# Substitutions in a minibinder against YciE

The target is the ferritin-like metal-binding protein YciE.

Target sequence: MGNSHKHADDIVYNLVSIQYHALKGGQVYEQYKKDAAEHDDVRQFIDQIQREDIDRAARALELVRSLTGSAAGG

Starting binder sequence: MDLLERAAIRAADELSEEELERLFEQALSIARKHPRVFERLARDQPSPEFKRAMRRRNPRRYRRARREGFTDRAADGIVYFMYLPALAERLRR

In silico complex, binder last:
């Protein structure tokens, strides 16, 4: 995987973008769960997706910190 | 501002100044190695309204980024990236 320095910027950008999209999706799921108040199976699915997105955003951040040498505090 | 941006502001408001400073220093550290990434982020993700809110709320951090030679767009990206981890950490709790 010896990508050049120009690809390192792309990798960092992509990870931050993954974090962004996971967090953005997570903000709408509370409303989606409210809309699905009478549909337990839909609400449970959305709740699971919300938890997965929180984890995905956190993992993307950890990778950014690792790739950039910012993980010294972790 | 959309829901994400409002949530990020609330999350940052709930953090101590020490915690916010840690996140900002991490964003600066990344920006020193990848300054163009943060220009791209500032162009692509935060709304104009959020950028205005960030500038209003973080005048000292913007001055620090400018003293290090970052562009205005990069400074927007650096402060913006402080907010994303603030929200991620809040949601984990």
């Amino acid at each position: 995987m010896g990508n050049s320095h120009k690809h390192a910027d792309d990798i960092v950008y992509n990870l931050v973008s993954i974090q962004y999209h996971a967090l953005k999706g997570g903000q709408v799921y509370e409303q989606y769960k409210k809309d699905a108040a009478e549909h337990d199976d839909v609400r449970q699915f959305i709740d699971q997706i919300q938890r997965e997105d929180i984890d995905r955003a956190a993992r993307a951040l950890e990778l950014v910190r690792s790739l950039t040498g910012s993980a010294a505090g972790g | 501002m959309d829901l994400l941006e409002r949530a990020a502001i609330r999350a940052a408001d709930e953090l101590s100044e020490e915690e916010l400073e840690r996140l900002f220093e991490q964003a600066l550290s990344i920006a020193r190695k990848h300054p163009r990434v943060f220009e791209r982020l500032a162009r692509d993700q935060p709304s104009p309204e959020f950028k205005r809110a960030m500038r209003r709320r973080n005048p000292r951090r913007y001055r620090r980024a400018r003293r290090e030679g970052f562009t205005d767009r990069a400074a927007d990206g650096i402060v913006y990236f402080m907010y994303l981890p603030a929200l991620a950490e809040r949601l984990r709790r």

Every structure and effect described here is computed from a predicted model of the interface, and none is measured.

## Binder helices 2 and 6 and the loop after helix 3

The first design combines p.Ile30Asn in binder helix 2 with p.Glu89Tyr in helix 6, and is predicted to bind far worse than the starting sequence. Ile30 originally rests against target Val64 and Thr68, while Glu89 only grazes target Arg65. The variant cannot be placed reliably on the target, so its contacts are unknown. Putting a polar amide into a nonpolar contact is a plausible cause, but the two substitutions are not separated. The starting sequence remains the current lead.

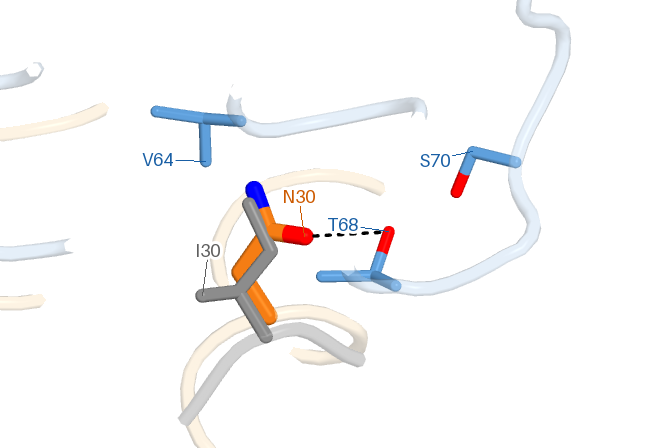
The p.Ile30Asn site, with the old side chain in gray, the new one in orange, and target Val64, Thr68 and Ser70 in blue. The close-ups each come from a single predicted structure, whose polar contacts are dashed; the text counts only contacts that most of the models share.

With p.Phe81Arg in helix 6, predicted affinity is lower. Phe81 lies against target Val16 and Leu61, and the arginine design yields no trustworthy bound arrangement. These two aliphatic target residues probably offer nothing to offset the cost of burying a charge. Phe81 stays.

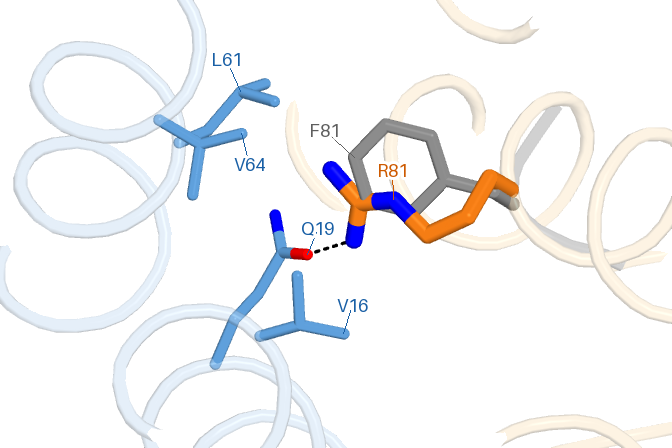
The p.Phe81Arg site beside target Val16, Gln19, Leu61 and Val64.

The modelled interface improves with p.Gln45Phe, in the loop after binder helix 3. Glutamine touches only target Tyr20, whereas phenylalanine also reaches Tyr13 and Ser17. These residues lie on successive turns of one target helix, and a broad, flat ring seems well suited to covering the stretch between the two tyrosines. This design becomes the current lead.

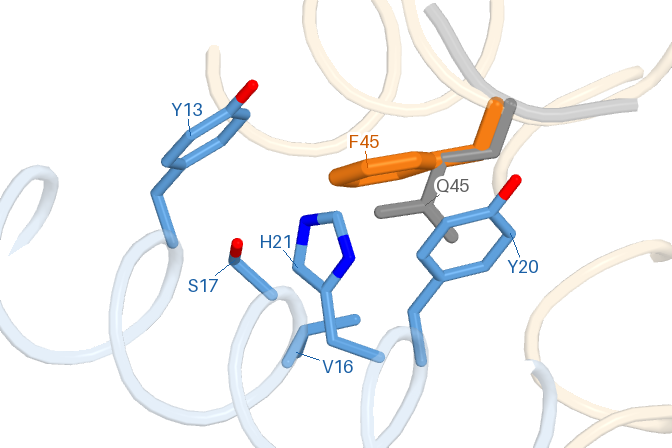
The p.Gln45Phe substitution with target Tyr13, Val16, Ser17, Tyr20 and His21.

In helix 6, p.Pro85Met is expected to enhance affinity. Both residues contact target Leu61, so the gain involves no new partner at this position. Proline lacks the backbone hydrogen that a regular helix needs, and methionine may steady the helix while fitting more flexibly against the leucine. Met85 joins Phe45 in the current lead.

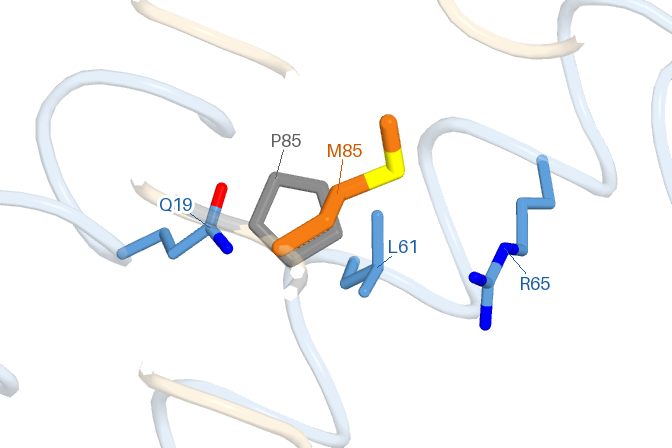
The p.Pro85Met site near target Gln19, Leu61 and Arg65.

One position earlier, p.Leu84Gln leaves predicted affinity about the same. Leucine contacts target Leu23. Glutamine keeps that contact, lies against target Gln19 and Tyr20, and hydrogen-bonds to Gln19 and the backbone of Val16. Binder Ala88 also meets target Leu23. The new bonds may only repay the cost of taking the amide out of water, so a longer set of contacts need not mean a better design. Leu84 is retained.

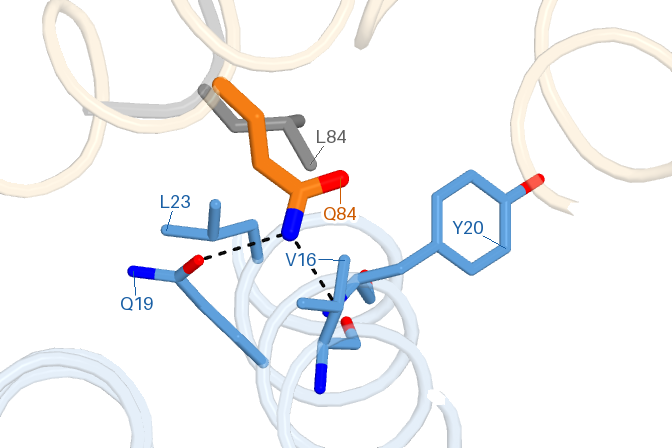
The p.Leu84Gln substitution among target Val16, Gln19, Tyr20 and Leu23.

## Binder helices 1 and 3

The design carrying p.Leu4Trp in helix 1 is strongly disfavored by the calculation. Leu4 fits among target Tyr20, Leu23, Lys24 and Gln27. Tryptophan loses the Leu23 contact, and the salt bridge from binder Asp2 to target Lys24 disappears. New contacts from binder Ala7, Leu84 and Ala88 do not compensate. The bulky indole probably disturbs how the start of the binder sits on the target, and the substitution is dropped.

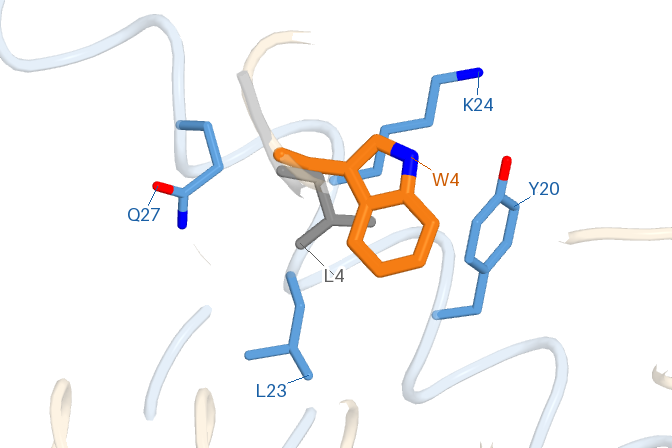
The p.Leu4Trp site with target Tyr20, Leu23, Lys24 and Gln27.

Predicted affinity is much lower with p.Val37Glu in helix 3. Glutamate touches the same target residues as valine, namely Asp9, Val12 and Tyr13, although binder His34 loses its contact with target Ala8. The likely problem is chemical: a carboxylate now occupies a partly nonpolar site close to the target's acidic Asp9 and Asp10. The current lead keeps Val37.

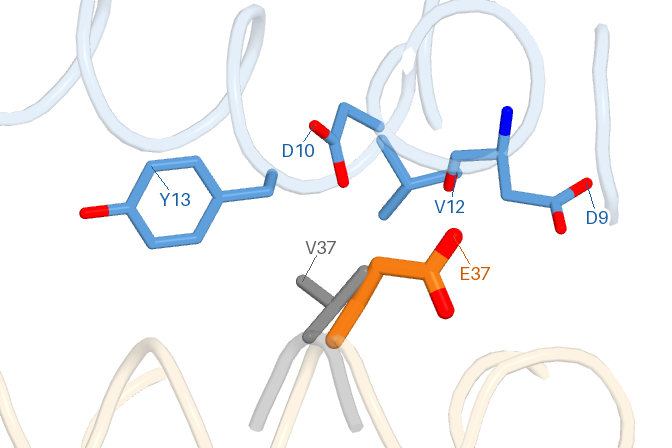
The p.Val37Glu substitution facing target Asp9, Asp10, Val12 and Tyr13.

## Around target Arg65, Tyr13 and Gln27

In binder helix 2, p.Gln26Ser has no appreciable effect on predicted binding. Serine hydrogen-bonds to target Arg65 just as glutamine does, so the shorter side chain appears to do the same job here. The current lead is unchanged.

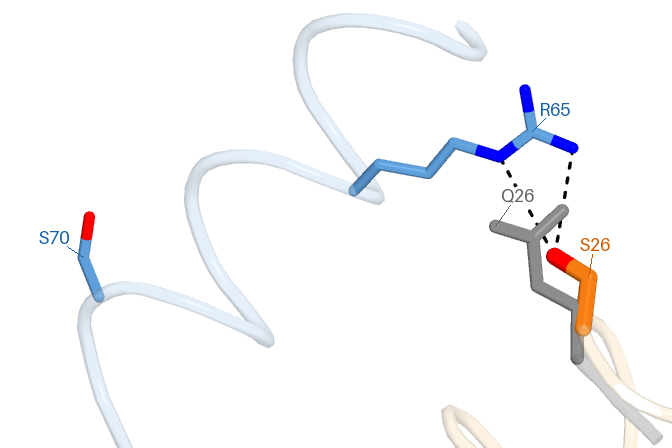
The p.Gln26Ser site beside target Arg65 and Ser70.

Pairing p.Gln26Met with p.Asp44Asn in helix 3 gives a design predicted to bind about as well as the current lead. Met26 trades the hydrogen bond for packing against target Arg65 and Gly74, while Asn44 preserves the hydrogen bond that aspartate makes to target Tyr13. Binder Tyr80 and Leu84 gain contact with target Tyr20, and binder Ala88 with target Leu23. Unless opposing effects cancel, neither the polar group at 26 nor the charge at 44 seems to matter much. Neither substitution is kept.

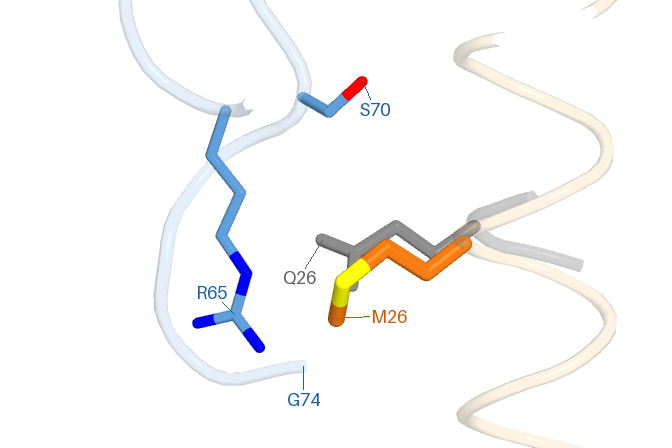
The p.Gln26Met substitution with target Arg65, Ser70 and Gly74.

Back in the binder loop, p.Phe45Glu makes the modelled interface deteriorate sharply. Glutamate gives up target Tyr13 and Ser17 and touches only Tyr20, as the original glutamine does. Both polar residues fare worse than phenylalanine, which supports the idea that this surface rewards coverage by a ring. Partly burying a charge may add a further penalty. Phe45 stays.

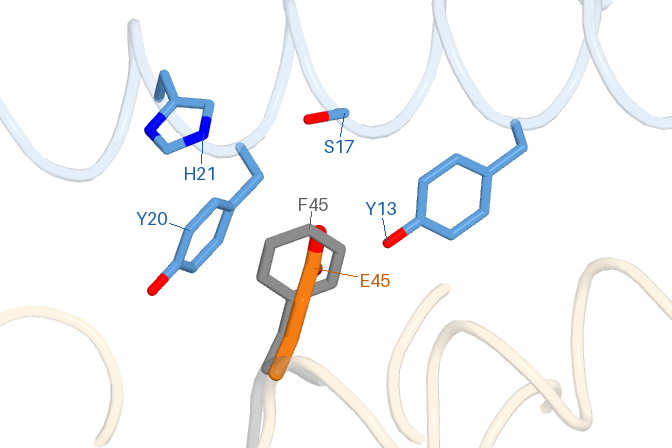
The p.Phe45Glu site against target Tyr13, Ser17, Tyr20 and His21.

The calculation is indifferent to p.Leu3Ala in helix 1. Leucine leans on target Gln27, which alanine hardly reaches. That contact appears to contribute little, even though the neighboring binder position 4 is sensitive to change. Leu3 remains in the current lead.

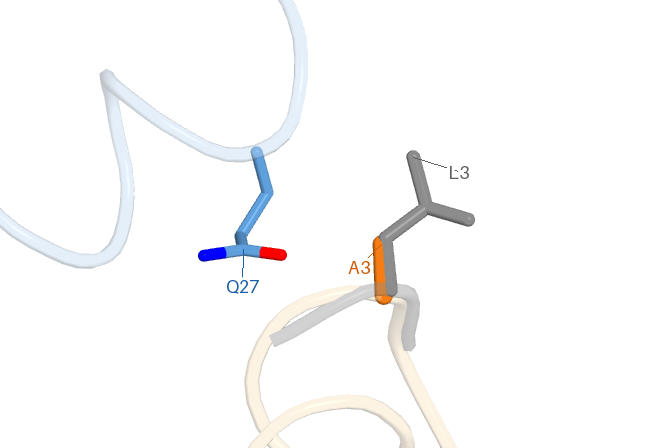
The p.Leu3Ala substitution next to target Gln27.

With p.Asp44Met in helix 3, predicted affinity holds steady. The hydrogen bond to target Tyr13 is lost and methionine only brushes that ring, while binder Tyr80 gains contact with target Tyr20. Together with the asparagine design, this suggests that both the charge and the hydrogen bond at position 44 are dispensable. The substitution is not carried forward.

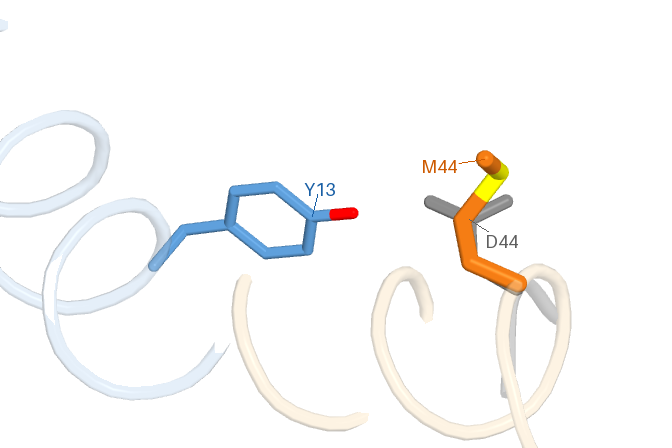
The p.Asp44Met site beside target Tyr13.

## Across the two target helices

A design with p.Tyr80Phe and p.Ala88Leu, both in binder helix 6, is predicted to bind better. Tyr80 has only a glancing contact with target Tyr20, whereas Phe80 settles against it. Ala88 scarcely reaches target Gln19 and Leu23, but Leu88 spans from Leu23 on one target helix to Ala57, Ala58 and Leu61 on the other. Binder Leu84 also gains target Tyr20, and binder Leu4 loses target Gln27.

Filling the nonpolar space between the helices is an attractive explanation, especially as contact between position 80 and target Tyr20 also appears in designs that show no gain. Still, neither substitution is tested alone, so the credit belongs to the pair. Both enter the current lead.

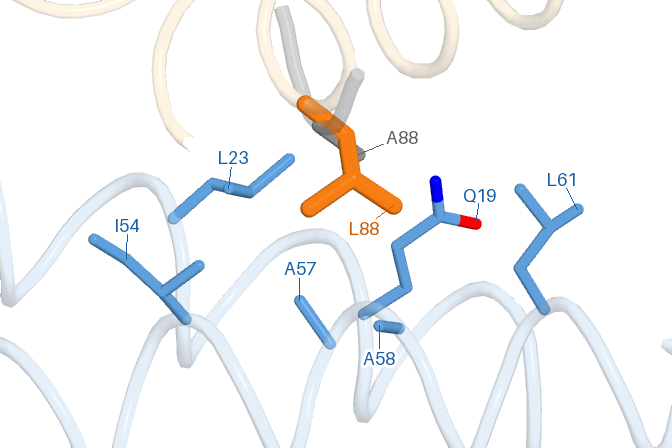
The p.Ala88Leu substitution among target Gln19, Leu23, Ile54, Ala57, Ala58 and Leu61.

Together, p.Leu4Met in helix 1 and p.Val37Trp in helix 3 are expected to reduce affinity greatly. Met4 keeps leucine's contacts with target Tyr20, Leu23 and Lys24 and adds Gln27. Trp37 holds on to target Val12 but loses Asp9 and Tyr13. Nearby, binder Ile30, Lys33 and His34 lose their packing against target Val64, Thr68 and Ala8, respectively. This pattern suggests that an oversized ring pries the region apart, though a cost from methionine cannot be excluded. The pair is discarded.

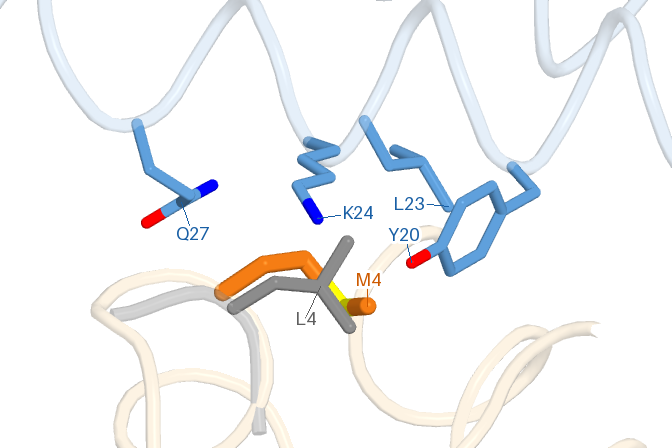
The p.Leu4Met site with target Tyr20, Leu23, Lys24 and Gln27.

Replacing two arginines, through p.Arg40Met in helix 3 and p.Arg92Met in helix 6, makes little difference to predicted affinity. Met40 stays against target Tyr13 but cannot form arginine's salt bridge to Asp10. Met92 keeps target Ala58 and loses Ile54. Salt bridges open to water often give little net stabilization, which may apply here. The current lead retains both arginines.

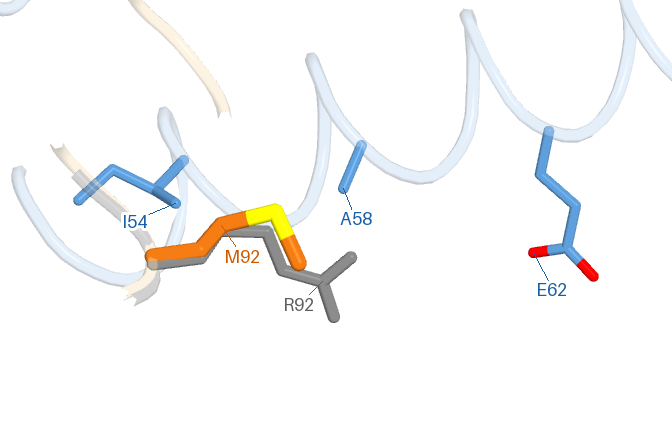
The p.Arg92Met substitution near target Ile54, Ala58 and Glu62.

## Binder helix 2 and the target's C-terminal region

The p.Lys33Thr design is predicted to bind on a par with the current lead. Lysine lies along target Thr68 and hydrogen-bonds to its backbone, while threonine merely skims target His5. Binder Ile30 also loses target Val64, and binder His34 loses target Val12. The contacts do not explain why these losses cost so little. Lys33 is kept.

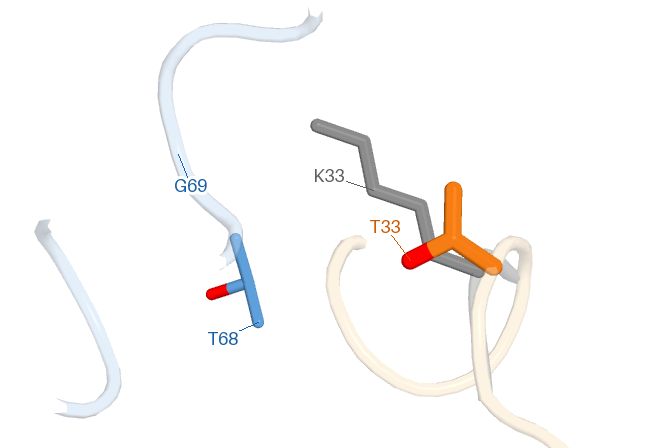
The p.Lys33Thr site beside target Thr68 and Gly69.

The calculation neither favors nor disfavors p.Gln26Glu. In place of glutamine's hydrogen bond, glutamate lies against target Arg65, forms a salt bridge with it and hydrogen-bonds to target Ser70. The charges are complementary, but competition from water may cancel the benefit. The substitution is not adopted.

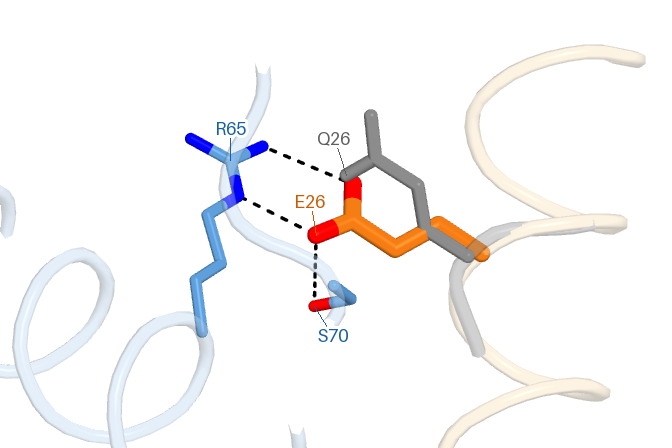
The p.Gln26Glu substitution with target Arg65 and Ser70.

When p.Gln26Ser is made in the lead that now carries Phe80 and Leu88, predicted affinity is essentially unchanged. This time serine loses the hydrogen bond and makes only faint contact with target Arg65. The outcome is the same with or without that bond, which suggests that it adds little. Gln26 stays.

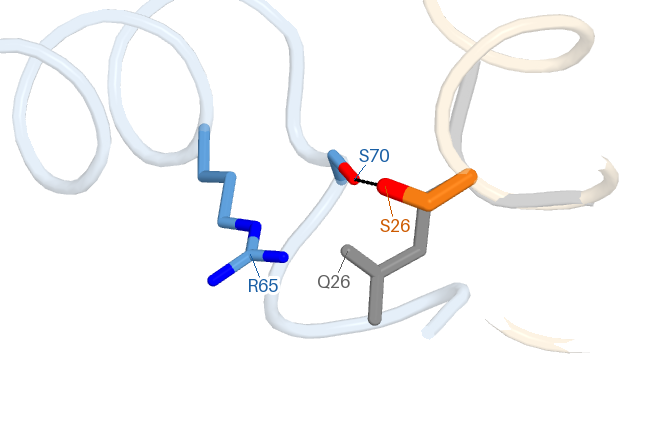
The p.Gln26Ser site near target Arg65 and Ser70.

## The whole interface

The best design of the series carries p.Gln45Phe, p.Tyr80Phe, p.Pro85Met and p.Ala88Leu. It is predicted to bind far better than the starting sequence, and its interface is modelled with confidence.

Final binder sequence: MDLLERAAIRAADELSEEELERLFEQALSIARKHPRVFERLARDFPSPEFKRAMRRRNPRRYRRARREGFTDRAADGIVFFMYLMALLERLRR

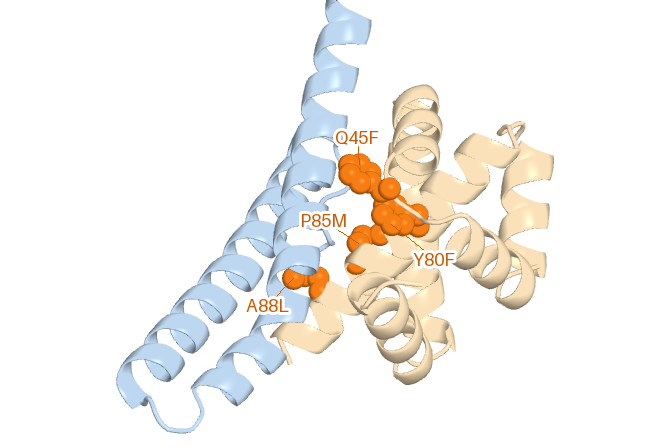
The final complex, with the target in pale blue, the binder in pale orange, and the side chains that differ from the start as orange spheres.

The predictions favor a binder that covers both target helices with well-fitted nonpolar side chains. At binder position 45 they prefer an aromatic ring across target Tyr13, Ser17 and Tyr20. In helix 6 they favor Phe81 against target Val16 and Leu61, and methionine over proline at 85. They also favor Phe80 and Leu88 as a pair, with the ring on target Tyr20 and the leucine bridging the helices. Moderate or small aliphatic residues suit binder positions 4 and 37, and Ile30 is probably worth keeping, although it is changed only alongside another substitution.

The calculation disfavors charged residues in place of binder Val37, Phe45 or Phe81, as well as tryptophan at position 4 and probably at 37. Binder positions 3, 26, 33, 40, 44 and 92 tolerate the substitutions tried, and extra polar bonds at 26 or 84 bring no predicted gain. On this target, higher predicted affinity goes with nonpolar packing of suitable size more than with added hydrogen bonds or salt bridges.